Side-chain replacements in a minibinder for a bacterial DUF1810 protein

The starting design is a 92-residue minibinder with no well-defined position on its target, a bacterial DUF1810 domain-containing protein. All structures and changes in binding described here are computed, and none has been checked by experiment.

Target sequence: MQDDPHELKRFLAAQMPVFDTAVKELRAGRKESHWMWFVFPQLRCLGRSATAERYGIASLEEARAYLAHPVLGKRLEFATETVLSVDPPSLHTLFGSPDDLKFHSSMSLFDAADGSAHSVFRAALGRWFGGRSDEGTARLLGL

Starting design: SEAEFEEKRSEALEILTDILEYGALMPEVNEEDMKKLNKLLADDKEKVYDTLRDIVKNGKLKDVSLSEDGNYLEVTYKKGDETKTLRFKIKR

Structure prediction before any mutation:
Amino acid sequence: MQDDPHELKRFLAAQMPVFDTAVKELRAGRKESHWMWFVFPQLRCLGRSATAERYGIASLEEARAYLAHPVLGKRLEFATETVLSVDPPSLHTLFGSPDDLKFHSSMSLFDAADGSAHSVFRAALGRWFGGRSDEGTARLLGL
Amino acid sequence: SEAEFEEKRSEALEILTDILEYGALMPEVNEEDMKKLNKLLADDKEKVYDTLRDIVKNGKLKDVSLSEDGNYLEVTYKKGDETKTLRFKIKR
Repeated sequence: MQDDPHELKRFLAAQMPVFDTAVKELRAGRKESHWMWFVFPQLRCLGRSATAERYGIASLEEARAYLAHPVLGKRLEFATETVLSVDPPSLHTLFGSPDDLKFHSSMSLFDAADGSAHSVFRAALGRWFGGRSDEGTARLLGL
Repeated sequence: SEAEFEEKRSEALEILTDILEYGALMPEVNEEDMKKLNKLLADDKEKVYDTLRDIVKNGKLKDVSLSEDGNYLEVTYKKGDETKTLRFKIKR
């Protein structure tokens, strides 16, 4: 892996100051600070902001590269496992609005990128979304 | 209509949340997003901008939410030892 055609390093830079805090908040069952786009990315076209433009995932190919990245992929899996390990009254209690919707979109994207029947992202979809992908993500990906 | 107002609330919450999330990394308010937000809020544009700029430069954001009646965006932040909650009215 000699270059970064998707500029995934932007996520490493954004995560450096916030990732440990994000995991701590997830374990406590309540997101209290702002890190959603950087830790649980979603498709760029679903957002309407400069943040979405900067930190949105442009394509399924970028999502696959993100998962294959030796740091980012493992962090995403770990963060998702952390969400699965807690038992909040609802996903809304954990993430609030609109970040609960961002989580759905992120899990839908990375389940498609993973492709495995046993992906941690599919497990998250099963637990909180009835096994259903986010409609916006599914449409944009042609699913 | 009710559906139009629901969409305005959703968009306003999304844009405000993202302005403040980006501000946690780059202590500045994105001007294009500020324009979008101003179209959705009833408050004075300069007051909204000055408030958000102060939050991203000088505050520690704690929460962004809709008010219980759905008519306001509420922002809770810490500045020094003080916790403040401010409200911005969403245009119908």

Each mutant is made from the running best and compared with it, beginning with the starting design. Replacements always refer to the binder.

What happens with I15V + M26D, in the first helix and the loop after it?

Result: Predicted affinity rises, and this mutant becomes the running best. The binder now has a defined position, with Val15 against target Ser49, while Asp26 forms a salt bridge with target Arg54 and a hydrogen bond to target Tyr55. A carboxylate suits those partners, but the paired replacements cannot be credited separately.

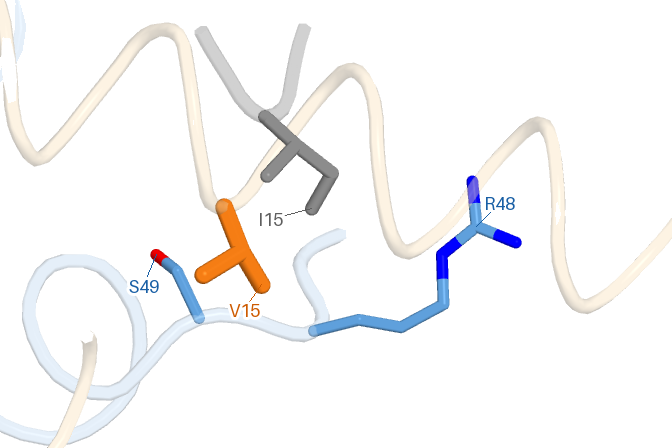
I15V near target Arg48 and Ser49, with the old side chain gray, the new one orange and target residues blue, as in all the close-ups. The close-ups each come from a single predicted structure, whose polar contacts are dashed; the text follows the consensus of the predictions, so the two can differ.

How does D18H + E32Y, with a replacement in each of the first two helices, compare?

Result: It is predicted to bind worse and can no longer be placed reliably. Binder Asp18 had hydrogen-bonded to target Trp37 and Ser49, whereas Glu32 only grazed target Ala50. That makes Asp18 the likelier loss, though this pair does not prove it.

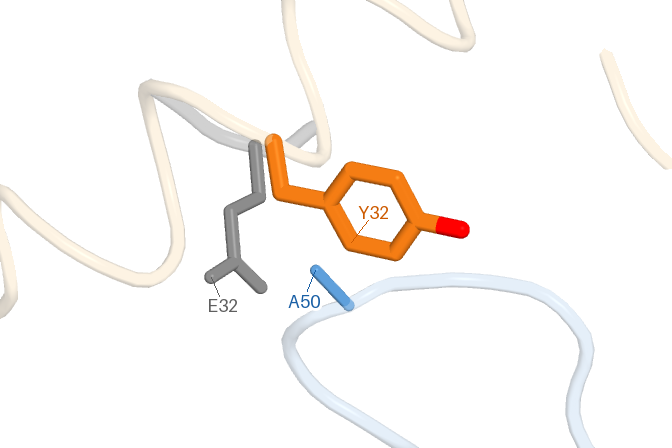
E32Y near target Ala50, with the mutant laid onto the earlier design's pose.

What does V15A do in the first helix?

Result: Predicted affinity falls sharply. Binder Val15 rested against target Ser49, and with alanine the binding position becomes uncertain. A lone methyl group probably fills too little of that space.

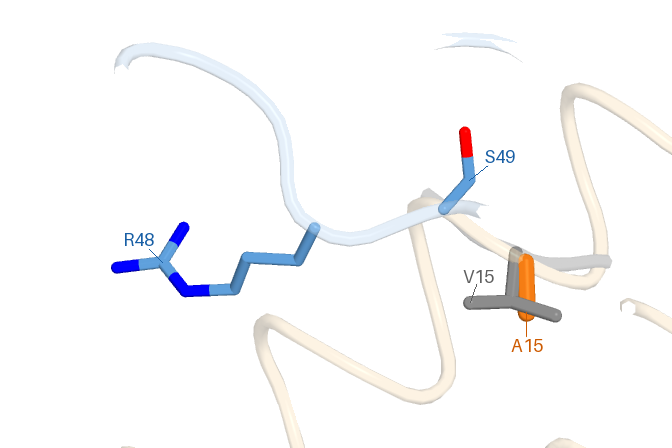
V15A beside target Arg48 and Ser49.

How does E21I, farther along that helix, fare?

Result: The mutant is predicted to bind much worse, with no dependable placement. Binder Glu21 lay against target His34. Isoleucine is nonpolar and branches close to the backbone, so it may meet the imidazole ring less well than a flexible polar chain.

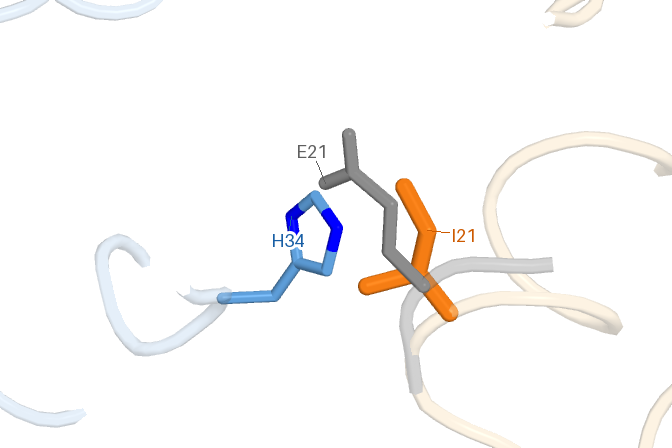
E21I beside target His34.

What about E21Q at the same position?

Result: Predicted affinity rises, making this the running best. Binder Gln21 touches target His34 just as glutamate did, so the contacts do not explain the gain. A neutral side chain of the same shape may be easier to shield from water.

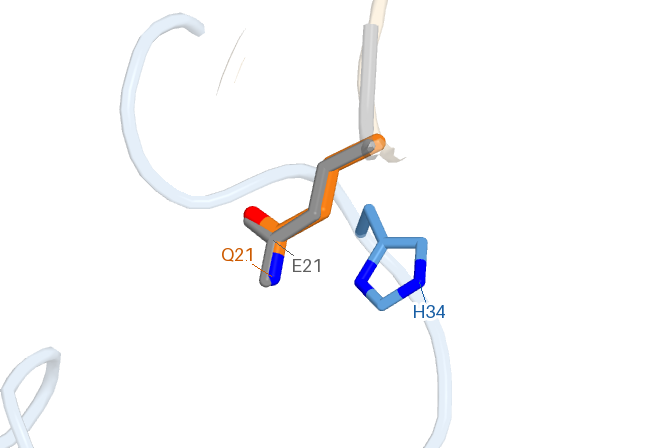
E21Q beside target His34.

What follows from E14Q, also in the first helix?

Result: This mutant is predicted to bind worse. Binder Gln14 still lies against target Arg48 and hydrogen-bonds to its backbone, but the neutral amide cannot keep glutamate's salt bridge. Binder Lys36 also loses contact with target Ser49 and Ala50. Either loss could contribute.

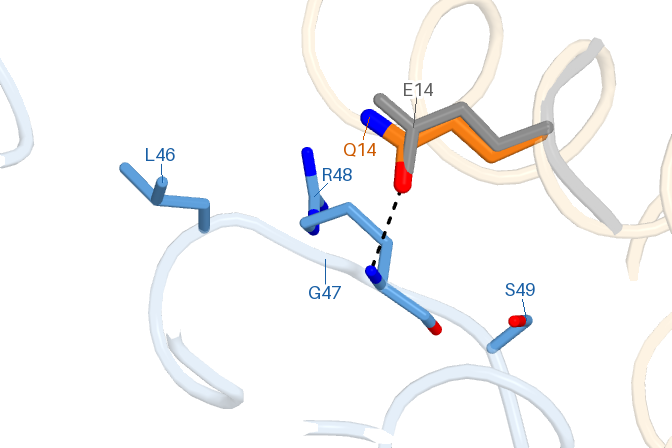
E14Q with target Leu46, Gly47, Arg48 and Ser49.

What is the effect of Y22F, near the end of the first helix?

Result: Predicted affinity is about the same, and the running best stands. Binder Phe22 keeps tyrosine's contacts with target Trp37, Phe38 and Thr51, but gives up His34, Trp35 and the hydrogen bond to the Met36 backbone. At target Arg48, binder Ser10 gains a hydrogen bond and Lys36 loses one. The ring seems to matter more than its hydroxyl.

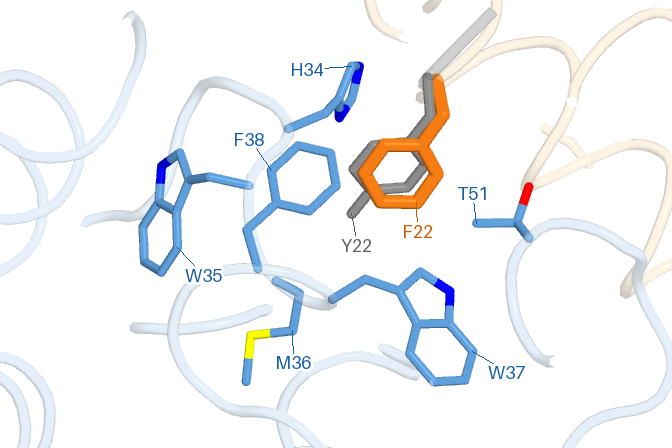
Y22F among target His34, Trp35, Met36, Trp37, Phe38 and Thr51.

How does Q21Y compare?

Result: Predicted affinity falls. Binder Tyr21 still meets target His34, but the salt bridge between binder Glu14 and target Arg48 disappears. The bulky ring may shift the helix without offering anything in return.

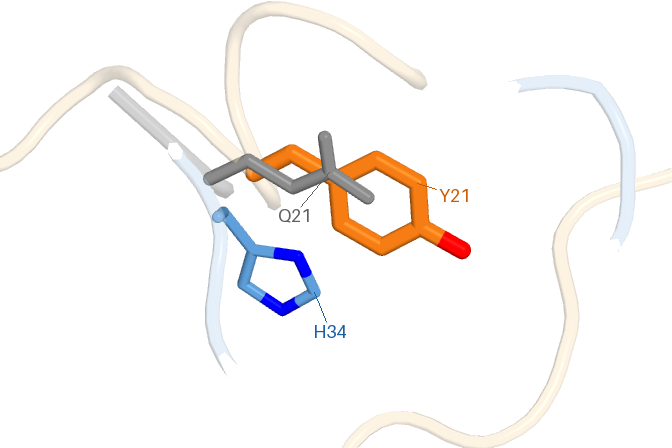
Q21Y beside target His34.

What does K36H do in the second helix?

Result: There is little change in predicted binding, so lysine stays. Binder His36 keeps the hydrogen bond to the backbone of target Arg48 but loses lysine's contacts with target Ser49 and Ala50. Binder Ser10 gains a hydrogen bond to that arginine, which may compensate.

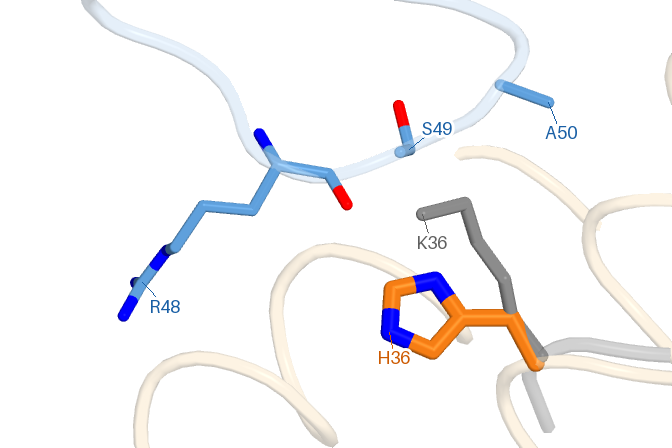
K36H with target Arg48, Ser49 and Ala50.

What happens with D18Y, in the middle of the first helix?

Result: A steep fall in affinity is predicted, and the binder's position becomes unclear. Binder Asp18 hydrogen-bonded to target Trp37 and Ser49 while fitting against Ser49 and Thr51. A large ring probably cannot occupy this small polar site.

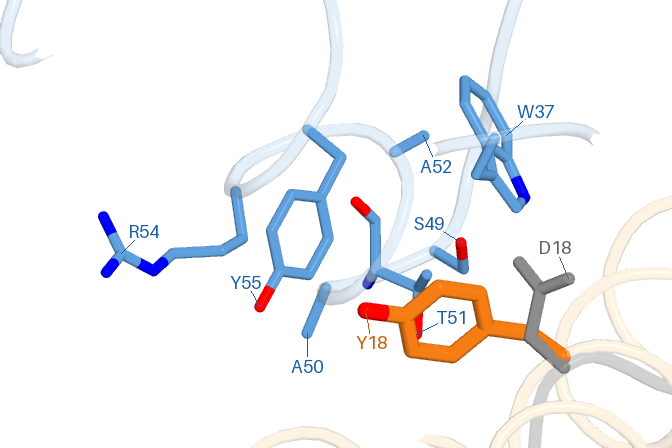
D18Y overlaid on the earlier design's pose, near target Trp37, Ser49, Thr51 and their neighbors.

And with D18L?

Result: It is predicted to bind far worse, again without a reliable placement. Leucine is much nearer aspartate in shape, yet its side chain cannot hydrogen-bond to target Trp37 or Ser49. This suggests that the site needs polarity as well as fit.

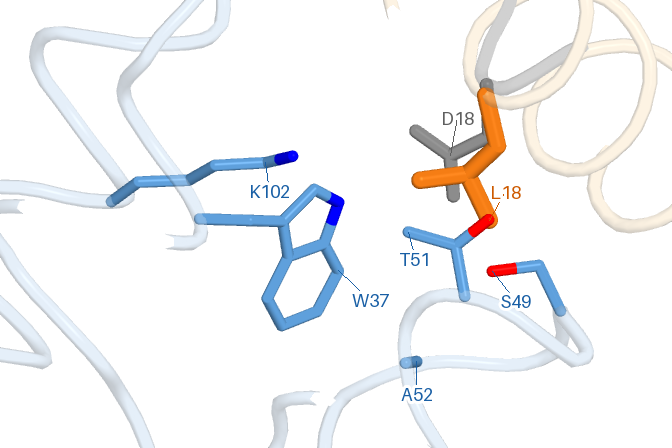
D18L overlaid on the earlier design's pose, near target Trp37, Ser49, Thr51, Ala52 and Lys102.

How does V29D, in the second helix, fare?

Result: Predicted affinity falls. Binder Val29 nestled against target Ala50, Thr51 and Arg54, whereas aspartate only brushes Ala50 and Arg54 and forms no salt bridge. Binder Ser10 gains a hydrogen bond to target Arg48, but binder Tyr22 leaves target Trp35, and binder Asp26 and Asp33 lose hydrogen bonds to target Tyr55 and the Thr51 backbone, respectively. Nonpolar packing appears more useful here than charge.

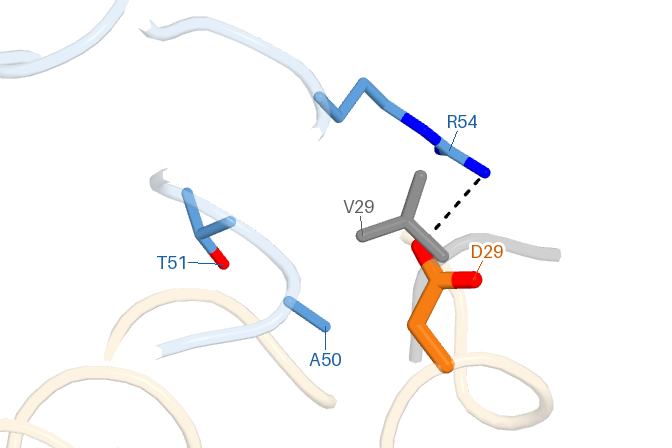
V29D with target Ala50, Thr51 and Arg54.

What does D18R do?

Result: Predicted affinity falls steeply, and no clear binding position remains. Arginine is long and positive, and it donates hydrogen bonds where binder Asp18 could accept them from target Trp37 and Ser49. Together, the replacements here point to a need for a compact acceptor.

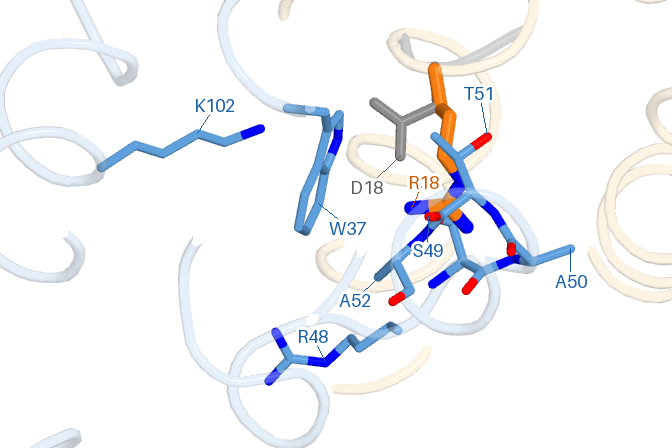
D18R overlaid on the earlier design's pose, near target Trp37, Arg48, Ser49, Thr51 and their neighbors.

What comes of E11M + Q21I, both in the first helix?

Result: The pair is predicted to bind much worse and cannot be placed with confidence. Binder Glu11 had lain along target Arg48, and Gln21 against target His34. Isoleucine at position 21 was already unfavorable alone, so little can be concluded about Met11.

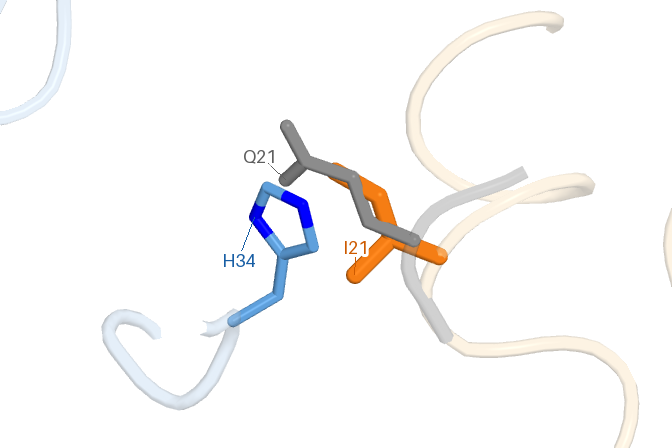
Q21I beside target His34.

How does D33N, in the second helix, compare?

Result: Predicted affinity rises sharply, and this becomes the running best. Like aspartate, binder Asn33 touches target Ala50 and hydrogen-bonds to its backbone and to target Thr51, though it drops the contact with Ser49 and the bond to the Thr51 backbone. Binder Glu14 trades its salt bridge with target Arg48 for contact with target Ser49, including side-chain and backbone hydrogen bonds, while binder Asp18 no longer presses against that serine. Removing a charge near Asp18 may ease repulsion and let the interface settle. The salt bridge is evidently dispensable in this arrangement.

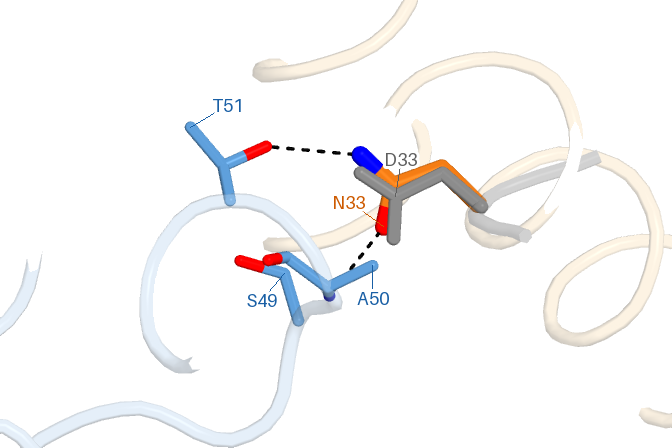
D33N with target Ser49, Ala50 and Thr51.

What happens with Q21L + D26V, in the first helix and the adjoining loop?

Result: The mutant is predicted to bind worse. Binder Leu21 keeps the contact with target His34. Binder Val26 touches target Phe38 and Tyr55 but cannot make aspartate's hydrogen bond to the tyrosine. That loss is a plausible cause, although leucine may share responsibility.

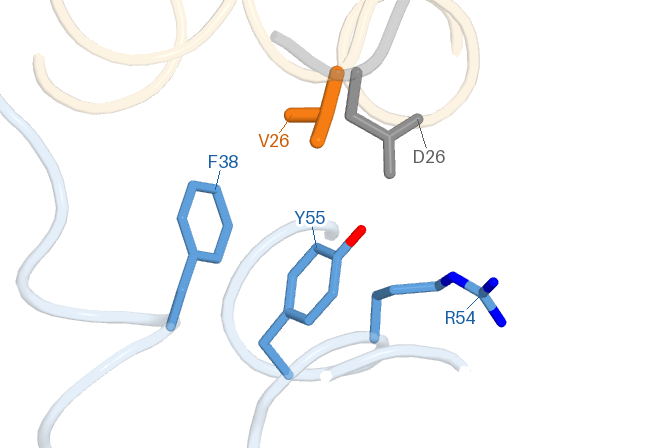
D26V with target Phe38, Arg54 and Tyr55.

How does V15Q + Y22K fare in the first helix?

Result: Predicted affinity falls a long way, and the binder has no settled position. Binder Val15 had met target Ser49, while Tyr22 lay among target His34, Trp35, Trp37 and Phe38 and hydrogen-bonded to the backbone of Met36 and Trp37. Lysine seems ill suited to this aromatic patch, but its effect cannot be separated from glutamine's.

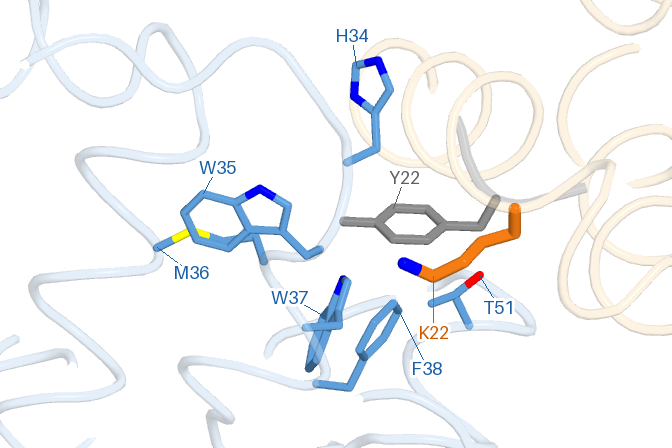
Y22K among target His34, Trp35, Met36, Trp37, Phe38 and Thr51.

What does D26H do in the loop?

Result: It is predicted to bind far worse. Binder His26 retains the hydrogen bond to target Tyr55 and reaches target Ala14 and Phe38. However, binder Leu25 loses contact with that phenylalanine, and binder Tyr22 loses its bond to the backbone of target Trp37. The ring may crowd its neighbors, so the bond to Tyr55 alone does not seem sufficient.

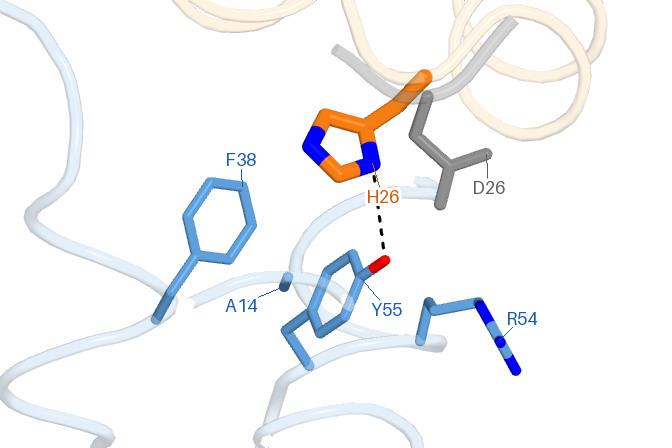
D26H with target Ala14, Phe38, Arg54 and Tyr55.

What is the effect of Q21L + Y22M?

Result: A large fall in affinity is predicted. Binder Leu21 still meets target His34. Binder Met22 touches target His34, Phe38 and Thr51, but lacks tyrosine's contacts with target Trp35 and Trp37 and its backbone hydrogen bonds. Binder Asp18 also loses its bond to target Trp37. Since phenylalanine was tolerated, the missing ring is a likely cause, though neither replacement was tested alone.

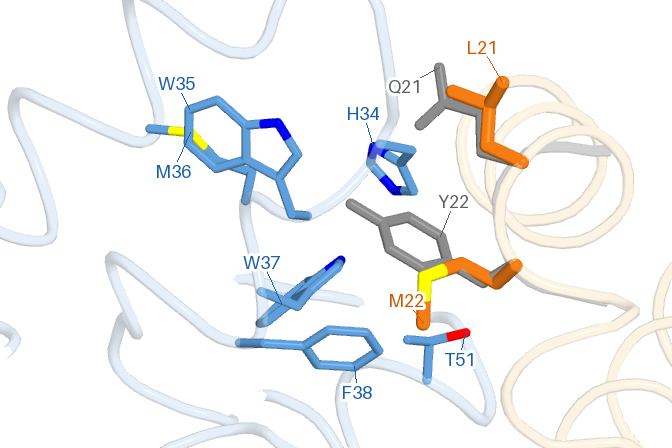
Y22M + Q21L with target His34, Trp35, Met36, Trp37, Phe38 and Thr51.

The best design overall carries I15V + E21Q + M26D + D33N. It has a confidently modelled interface and is predicted to bind far better than the starting design.

Final design: SEAEFEEKRSEALEVLTDILQYGALDPEVNEENMKKLNKLLADDKEKVYDTLRDIVKNGKLKDVSLSEDGNYLEVTYKKGDETKTLRFKIKR

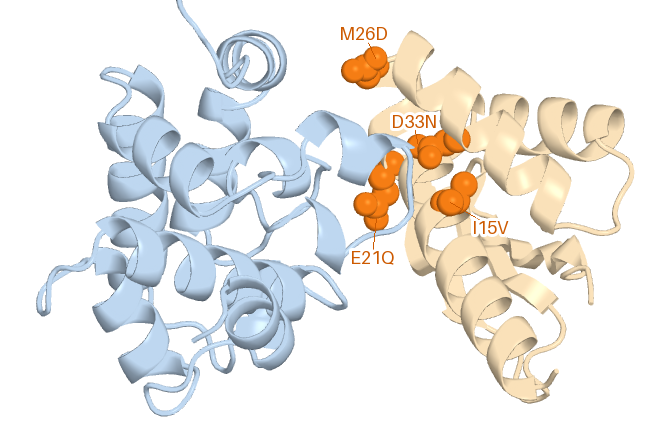
The whole final complex, with the target pale blue, the binder pale orange and side chains that differ from the start as orange spheres.

The predictions favor a binder that covers both the target's aromatic stretch from His34 to Phe38 and its loop and helix from Gly47 to Tyr55. Binder Asp18 links the two, offering a small hydrogen-bond acceptor to target Trp37, Ser49 and Thr51. Binder position 22 favors an aromatic ring, either tyrosine or phenylalanine, with Leu25 alongside against target Phe38. Valines at binder positions 15 and 29 supply compact packing, the first against target Ser49 and the second against target Ala50, Thr51 and Arg54.

Among the other polar positions, the predictions favor neutral amides at 21 and 33, facing target His34 and Ala50 with Thr51, respectively. They favor carboxylates at 14 and 26, facing target Arg48 with Ser49, and Tyr55, respectively. Binder position 36 accepts lysine or histidine. The predictions argue against bulky, nonpolar or positive side chains at 18, alanine at 15, isoleucine or tyrosine at 21, histidine at 26 and aspartate at 29.